The target is an AcrR family transcriptional regulator from Actinomycetes.

Target sequence: MRKLKTSRQPEILDAALAIADERGLEALSMRAVAERVGVTPMALYGYFRNKDELLDGLVGRLLDRLAPDDPGQTWQERLGAIAWATRRLAREHPSVFPLLLLRTSATPDGVQVVDQLYQALLDAGVPEADVPRVERLVSTFVMGFALSEVSGRFSDASRDIRLSRGADAPAHRRLAEHLTPDDWDAEFAADLADLMRIIRPV

Starting minibinder sequence: GLAEIRAEADALLAAFRSGDMPASEAVARINRLQFSLPPSSKDPDVKSLQKHIANLVARVNQEGFERAIREGKI

Structure prediction before any mutation:
Amino acid sequence: MRKLKTSRQPEILDAALAIADERGLEALSMRAVAERVGVTPMALYGYFRNKDELLDGLVGRLLDRLAPDDPGQTWQERLGAIAWATRRLAREHPSVFPLLLLRTSATPDGVQVVDQLYQALLDAGVPEADVPRVERLVSTFVMGFALSEVSGRFSDASRDIRLSRGADAPAHRRLAEHLTPDDWDAEFAADLADLMRIIRPV
Amino acid sequence: GLAEIRAEADALLAAFRSGDMPASEAVARINRLQFSLPPSSKDPDVKSLQKHIANLVARVNQEGFERAIREGKI
């Protein structure tokens, strides 16, 4: 739980996010954040006991930016809204996005996002015993796609590296023209559509 | 404009390669340049720059990993 003593926590979290966006997660420290906000490090420890609490706050800050659940939407629209918003977060905040893998379930905002996914899958008719597994399938795909995108794994340079190493990789050579499509929005949309078809087979 | 963004991205790669900037900072700064571009642009010049930035991120990550191996850090 965040401290409730003052309203400065959003300012501190925004400063922390800015440092990570500008210089990477390794540049993020309690001292660096205190300097940016204009407080002493001692004052900052009054808001966050340590760096781990600060990182949990950042994750909560990111998750707060996901689209709110809309009960008038279909289960496909609700799932898609969260999936697209998650991918957008990765592109906007690539340095901190990997923290979502490690810390989402440890925050109230993360529990709420997963609960929204569970409810969408229940509404899709997924048997209750399967809902957590299907949620994990979807979330693992979305996180993996988003992380791959921001790490450069999908780039022409990554393809070229693999092809240069692939003298004994005939499938790479056969598929070379297909390895880096031009429209990653369309690829993400197609992958989501395939997942939704798996969730609700004919 | 786009030429200035491309030049800045290339300079960040060079700063990493010269040892003046760690890989994690170079990646962060290069990715931040992509945030300054319209996120859903159909403009071929914007799309080309986005691909260039993604290529630079991949190169910094690869070369940073290789440097860490040579220096015995991993």
């Amino acid at each position: 739980m965040r401290k409730l003593k003052t309203s400065r926590q959003p300012e501190i979290l925004d400063a922390a996010l800015a440092i990570a966006d500008e210089r990477g997660l390794e540049a993020l420290s309690m001292r660096a954040v205190a300097e940016r906000v204009g407080v002493t490090p001692m004052a900052l420890y009054g808001y966050f006991r340590n760096k781990d609490e600060l990182l949990d706050g950042l994750v909560g800050r990111l998750l707060d930016r996901l689209a709110p659940d809309d009960p008038g939407q279909t289960w496909q629209e609700r799932l898609g809204a969260i999936a697209w918003a998650t991918r957008r977060l990765a592109r906007e905040h690539p340095s901190v996005f990997p923290l979502l893998l490690l810390r989402t379930s440890a925050t109230p905002d993360g529990v709420q996002v997963v609960d929204q996914l569970y409810q969408a899958l229940l509404d899709a008719g997924v048997p209750e015993a399967d809902v957590p597994r299907v949620e994990r399938l979807v979330s693992t795909f979305v996180m993996g796609f988003a992380l791959s995108e921001v790490s450069g794994r999908f780039s022409d340079a990554s393809r070229d590296i693999r092809l240069s190493r692939g003298a004994d990789a005939p499938a790479h050579r056969r598929l070379a023209e297909h390895l880096t499509p031009d429209d990653w929005d369309a690829e993400f949309a197609a992958d989501l559509a395939d997942l939704m078809r798996i969730i609700r087979p004919v | 404009g786009l030429a200035e963004i491309r030049a800045e991205a290339d300079a960040l790669l060079a700063a990493f390669r010269s040892g003046d900037m760690p890989a994690s900072e170079a990646v962060a700064r290069i990715n931040r340049l992509q945030f300054s571009l319209p996120p859903s642009s159909k403009d071929p010049d914007v799309k080309s720059l986005q691909k260039h930035i993604a290529n630079l991120v991949a190169r910094v990550n690869q070369e940073g990993f290789e440097r860490a191996i040579r220096e015995g850090k991993i």

All structures and binding effects described here are computed predictions, and none has been measured.

What does N31Y do to the starting design, where Asn31 on the binder's second helix rests against the target's Pro94?

Result: Predicted affinity is essentially unchanged, and the starting design remains the running best. Tyr31 still touches Pro94 and also reaches the target's Arg91 and Val150, so a wider footprint does not by itself improve a design.

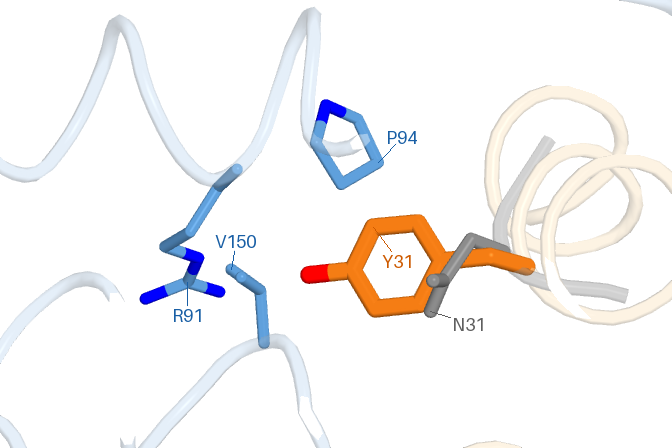
N31Y near the target's Arg91, Pro94 and Val150, with the old side chain gray, the new one orange and target residues blue. Here and below, any dashes link polar atoms that lie close in one sampled model; the discussion ignores those that don't recur across predictions.

Ala58, on the binder's third helix, lies against the target's Gly152. How does A58G fare?

Result: It ranks worse and is set aside. The variant cannot be placed reliably on the target, so its contacts are unknown. Glycine probably costs both a close-fitting methyl group and some helix stability.

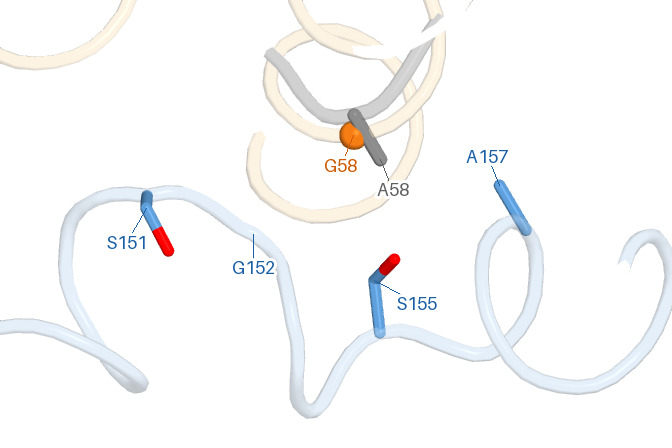
A58G beside the target's Ser151, Gly152, Ser155 and Ala157.

On the same helix, the binder's Lys51 forms a salt bridge with the target's Asp182. What follows from K51E?

Result: Computed binding goes down, so Lys51 stays. No dependable bound structure emerges, but the likely cause is that an attractive charge pair gives way to neighbouring negative charges.

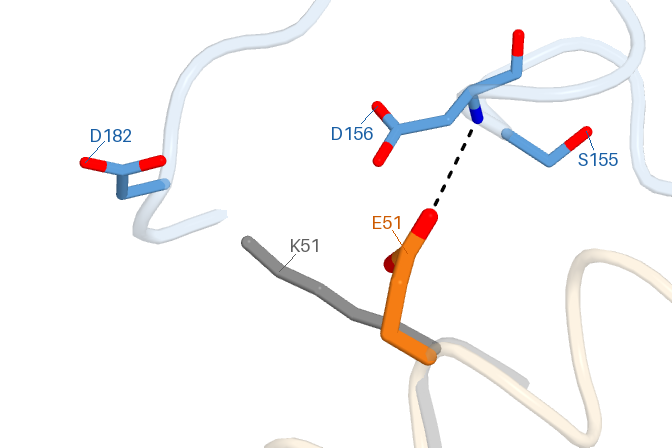
K51E with the target's Ser155, Asp156 and Asp182.

How does E66W compare, given that Glu66 on the binder's third helix makes a salt bridge with the target's Arg165?

Result: The variant comes out behind in the prediction and is dropped. Its position on the target is uncertain. Tryptophan can stack against arginine, but here it apparently fails to make up for the lost charge pairing.

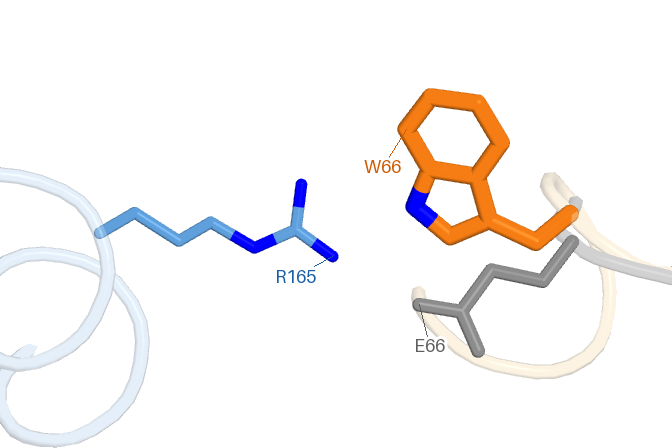
E66W and the target's Arg165.

The binder's Asn55, also on the third helix, hydrogen bonds to the backbone of the target's Asp156 and Ala157 and sits against Ala157. What is the effect of N55Y?

Result: Predicted affinity decreases, and Asn55 is retained. The modelled complex is too uncertain to interpret. A short amide suits a nearby backbone, and tyrosine is probably too long and bulky to reproduce those bonds.

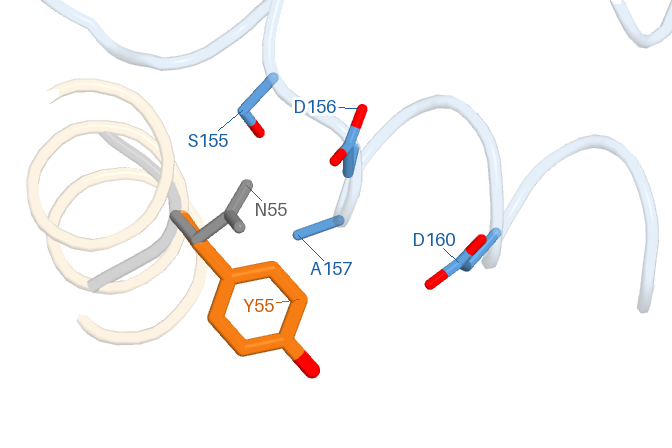
N55Y near the target's Ser155, Asp156, Ala157 and Asp160.

Gln62 on the binder's third helix touches the target's Ile161. Where does Q62H rank?

Result: It ranks better and becomes the running best. His62 has the same partner, Ile161, and its flat ring may give that nonpolar side chain a firmer surface than flexible glutamine does.

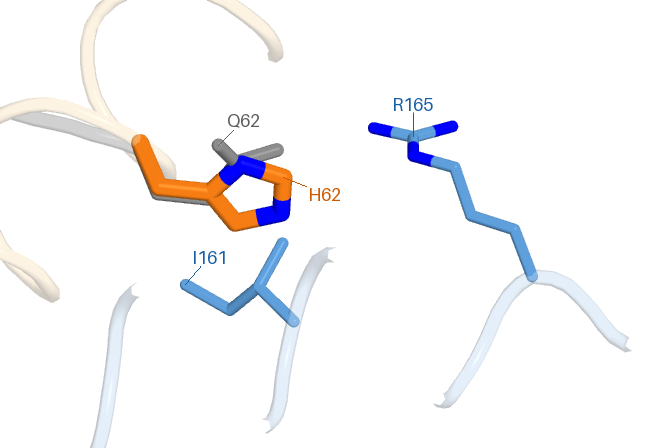
Q62H with the target's Ile161 and Arg165.

With His62 in place, what does E25F/R32Q/A54T do? On the binder's second helix, Glu25 lies against the target's Arg23, and Arg32 grazes the target's Asp21 and Glu22. On its third, Ala54 just reaches the target's Gly152 and Ser155.

Result: Computed binding goes down, and none of these substitutions is kept. Phe25 still meets Arg23, Gln32 settles against Asp21 and Glu22, and Thr54 remains marginal. Elsewhere, the binder's Asn31 loses a hydrogen bond to the backbone of the target's Val150. That loss, or the removal of charges complementary to the target, could be responsible, but no single substitution can be blamed.

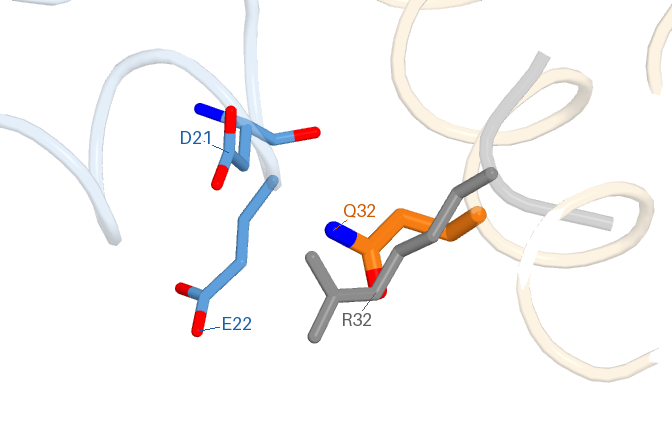
R32Q beside the target's Asp21 and Glu22.

What happens with N55H, which puts a ring where the binder's Asn55 bonds to the target backbone at Asp156 and Ala157?

Result: The variant ranks far worse and is discarded, with no trustworthy placement on the target. Both histidine and tyrosine can form hydrogen bonds, which suggests that this site depends on asparagine's particular size and geometry.

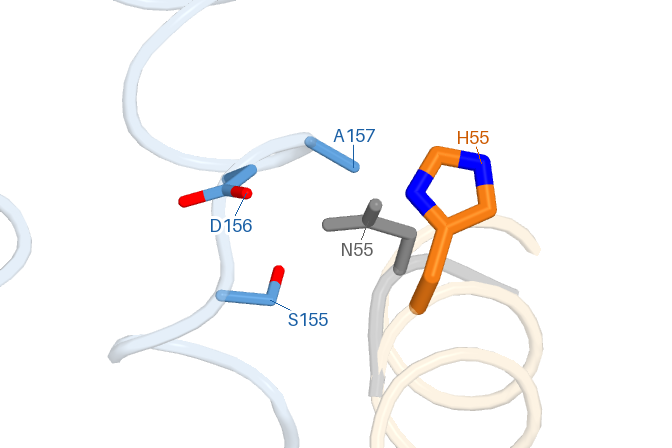
N55H near the target's Ser155, Asp156 and Ala157.

In the running best, Phe35 on the second helix leans on the target's Arg91. How does F35A fare?

Result: Predicted affinity decreases sharply, so Phe35 stays. The variant's binding arrangement is unresolved. Alanine presumably leaves a gap where the aromatic ring covers part of the arginine side chain.

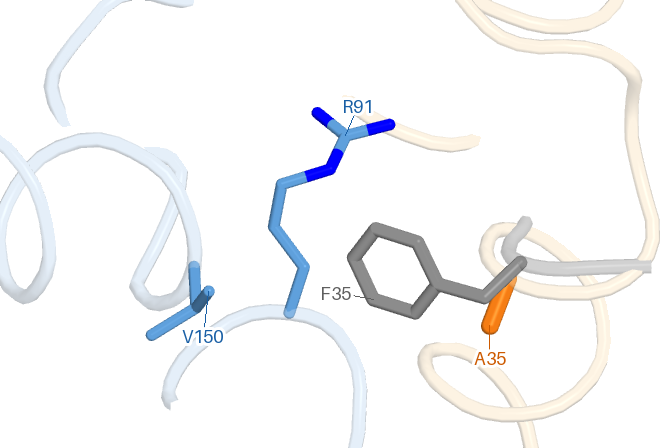
F35A laid onto the earlier design's pose, with the target's Arg91 and Val150.

Its neighbour in the binder, Gln34, has no consistent contact with the target. What does Q34R change?

Result: Computed binding goes up, and Arg34 joins His62 in the running best. The arginine hydrogen bonds to the backbone of the target's Glu149, probably thanks to its longer reach. The binder's Arg32 now also rests on the target's Glu22, and its Phe35 on the target's Val150, suggesting a better-seated second helix.

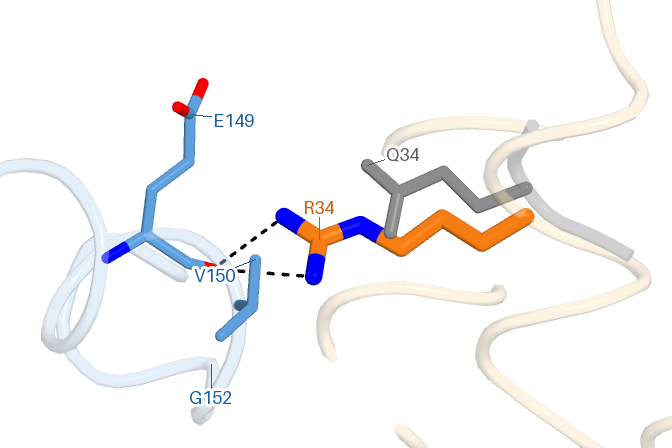
Q34R with the target's Glu149, Val150 and Gly152.

With the binder's Arg32 now against the target's Glu22, what is the effect of R32G?

Result: This variant comes out far behind in the prediction and is not kept. Gly32 makes no lasting contact with the target. The substitution removes a positive side chain beside an acidic patch and may also loosen the second helix.

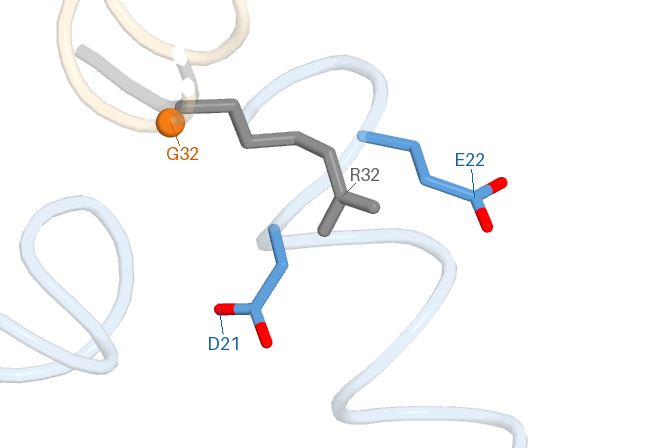
R32G beside the target's Asp21 and Glu22.

How does A28L/V57S/H62F rank? The binder's Ala28, on the second helix, touches the target's Arg23. On the third, Val57 meets the target's Ser151, while His62 contacts the target's Ile161 and now hydrogen bonds to its Arg165.

Result: It ranks far worse, leaving the running best unchanged, and yields no reliable complex. Leucine may crowd a tight spot, serine offers less packing surface, and phenylalanine cannot make histidine's hydrogen bond. These possibilities cannot be separated here.

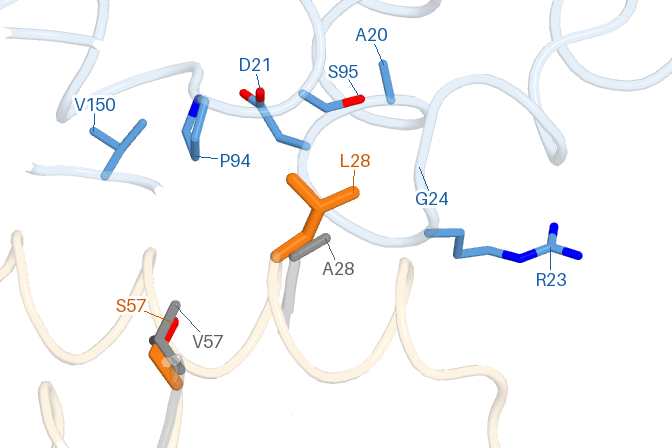
A28L and V57S among the target's Ala20, Asp21, Arg23, Gly24, Pro94, Ser95 and Val150.

What comes of L12A/R59I/H62Y? Leu12, on the binder's first helix, has no regular target partner. On its third helix, Arg59 lies against the target's Ala157, and His62 engages the target's Ile161 and Arg165.

Result: Predicted affinity increases, and all three substitutions are carried forward. Ala12 stays out of the interface, and Ile59 only brushes Ala157. Tyr62 keeps the Ile161 contact and the hydrogen bond to Arg165, and also lies against that arginine. This variant alone cannot show which change supplies the gain.

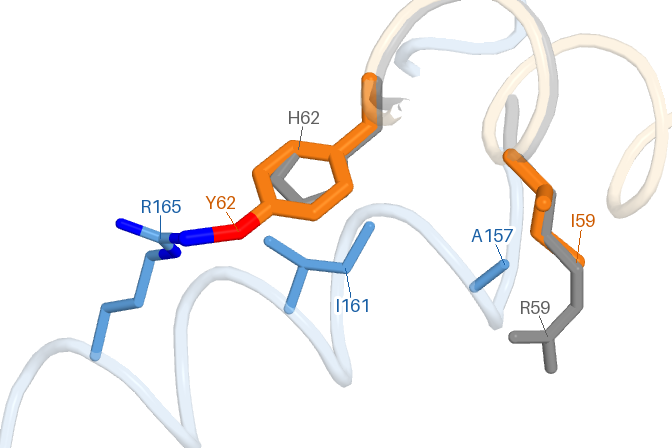
H62Y and R59I with the target's Ala157, Ile161 and Arg165.

In this running best, Glu25 on the second helix both touches the target's Arg23 and forms a salt bridge with it. What does E25K do?

Result: Computed binding goes down steeply, and Glu25 is retained. Lys25 still lies against Arg23, but the salt bridge is gone. Placing one positive charge beside another is the likely problem.

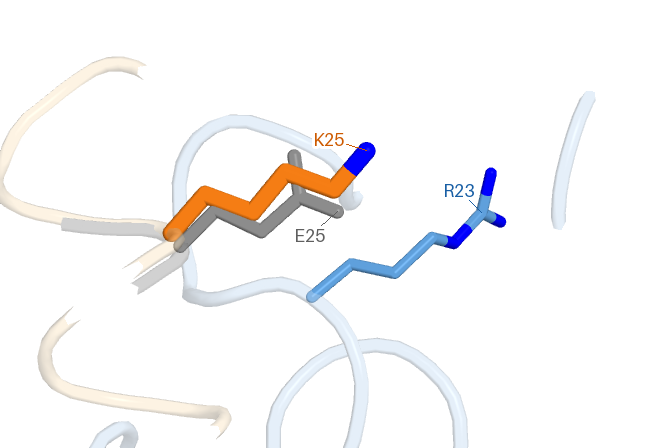
E25K and the target's Arg23.

How does F35W/P39S/Y62I compare? The binder's Phe35 covers the target's Arg91, Pro94 and Val150, and its loop residue Pro39 skims Arg91. Its Tyr62 rests on the target's Ile161 and Arg165, hydrogen bonding to the latter.

Result: The combination falls far behind in the prediction and is dropped. Trp35 shifts to the target's Asp21, Arg91, Glu92 and His93, bonding to the Arg91 backbone. Ser39 remains peripheral, and Ile62 keeps only Ile161. The binder's Ile59 gains contact with the target's Ala157, but its Arg34 and Val57 lose their links to the target's Glu149 and Gly152, respectively. The larger ring may displace the second helix, although losing the Arg165 contact could matter too.

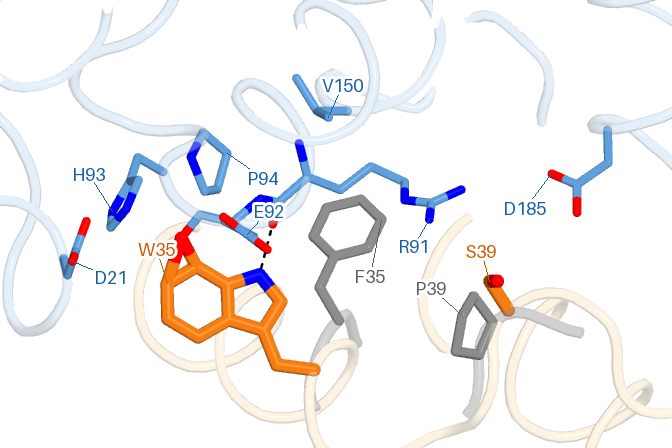
F35W and P39S with the target's Asp21, Arg91, Glu92, His93, Pro94, Val150 and Asp185.

What happens when Y62H alone restores histidine where the binder's Tyr62 meets the target's Ile161 and Arg165?

Result: The variant ranks about the same, and the running best keeps Tyr62. His62 touches only Ile161, so tyrosine's contacts with Arg165 seem to add little. The earlier gain from L12A/R59I/H62Y therefore probably owes more to L12A, R59I or both.

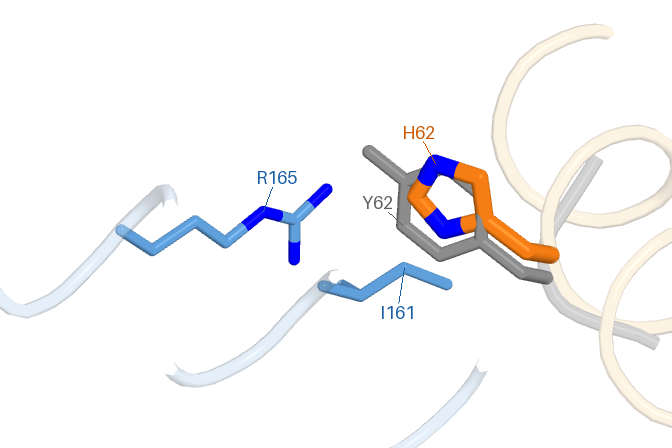
Y62H with the target's Ile161 and Arg165.

Ile53, on the binder's third helix, makes no persistent contact with the target. Where does I53L land?

Result: It comes out ahead in the prediction and enters the running best. Leu53 has no steady target partner either, although the binder's Ile59 now sits against the target's Ala157. Direct contacts at position 53 do not explain the gain. Leucine favors helices more than isoleucine does and may help support the binding surface.

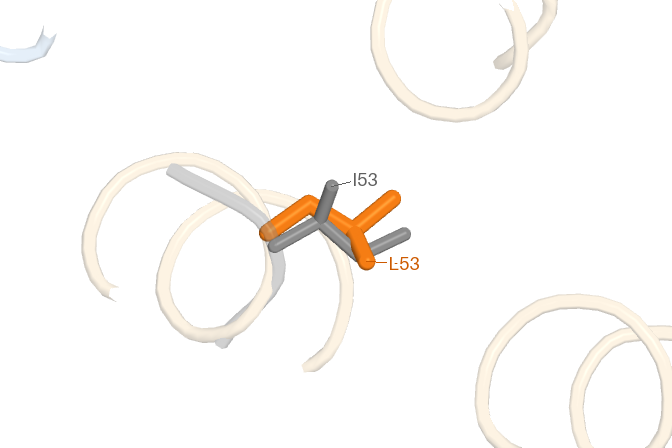
I53L, with no target residue close enough to be drawn.

What is the effect of S40R/V57N/Y62R? In the running best, the loop residue Ser40 hydrogen bonds to the target's Asp185, while Val57 and Tyr62 lie against the target's Ser151 and Ile161, respectively.

Result: Predicted affinity decreases, and the substitutions are not adopted. Arg40 makes a salt bridge with Asp185, and Asn57 bonds to the backbone of the target's Val150. Arg62 still touches Ile161 but brings a positive charge close to the target's Arg165. That repulsion, or the loss of valine's packing, may outweigh the new polar contacts.

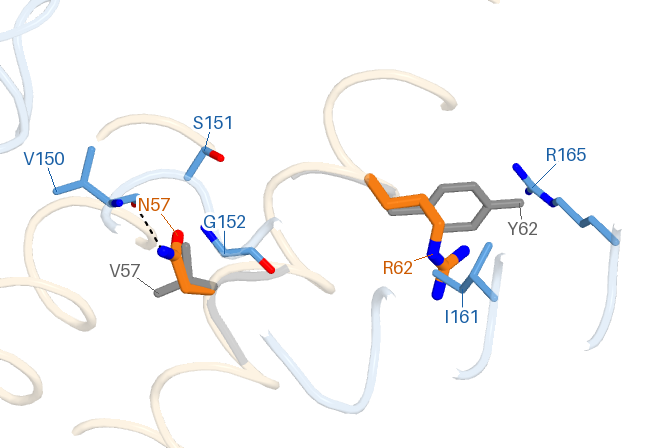
V57N and Y62R near the target's Val150, Ser151, Gly152, Ile161 and Arg165.

The best design overall carries L12A/Q34R/I53L/R59I/Q62Y relative to the start. It ranks far better than the starting design, and its interface is predicted with confidence.

Final sequence: GLAEIRAEADAALAAFRSGDMPASEAVARINRLRFSLPPSSKDPDVKSLQKHLANLVAIVNYEGFERAIREGKI

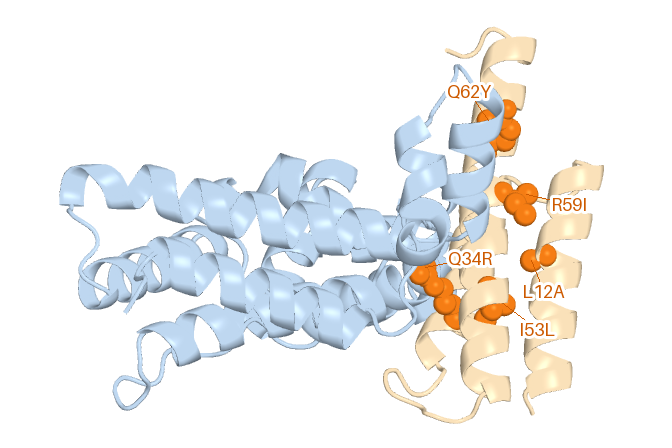
The whole final complex, with the target pale blue, the binder pale orange and side chains that differ from the start as orange spheres.

Against this target, the predictions favor a binder whose second and third helices match the local charges. On the second helix, that means an acidic Glu25 by the target's Arg23, a long Arg34 reaching the backbone of the target's Glu149, and an aromatic Phe35 over the target's Arg91, Pro94 and Val150. The binder's Arg32 is strongly preferred to glycine, although it is not a steady contact in the final complex. Position 31 accepts asparagine or tyrosine.

On the third helix, the predictions favor a positive Lys51 for the target's Asp182, the compact amide of Asn55 for the target backbone at Asp156 and Ala157, and a small Ala58 against the target's Gly152. Histidine and tyrosine serve about equally at binder position 62, against the target's Ile161. Glutamate is preferred to tryptophan at binder position 66, and the binder's Leu53 appears to help indirectly.

The predictions disfavor reversing the binder's charge at 25 or 51, putting glycine at 32 or 58, placing a ring at 55, and trimming Phe35 to alanine. Extra bulk at 28 or 35, a polar residue at 57, and isoleucine or arginine at 62 also call for caution, though each appears only in combination with other substitutions.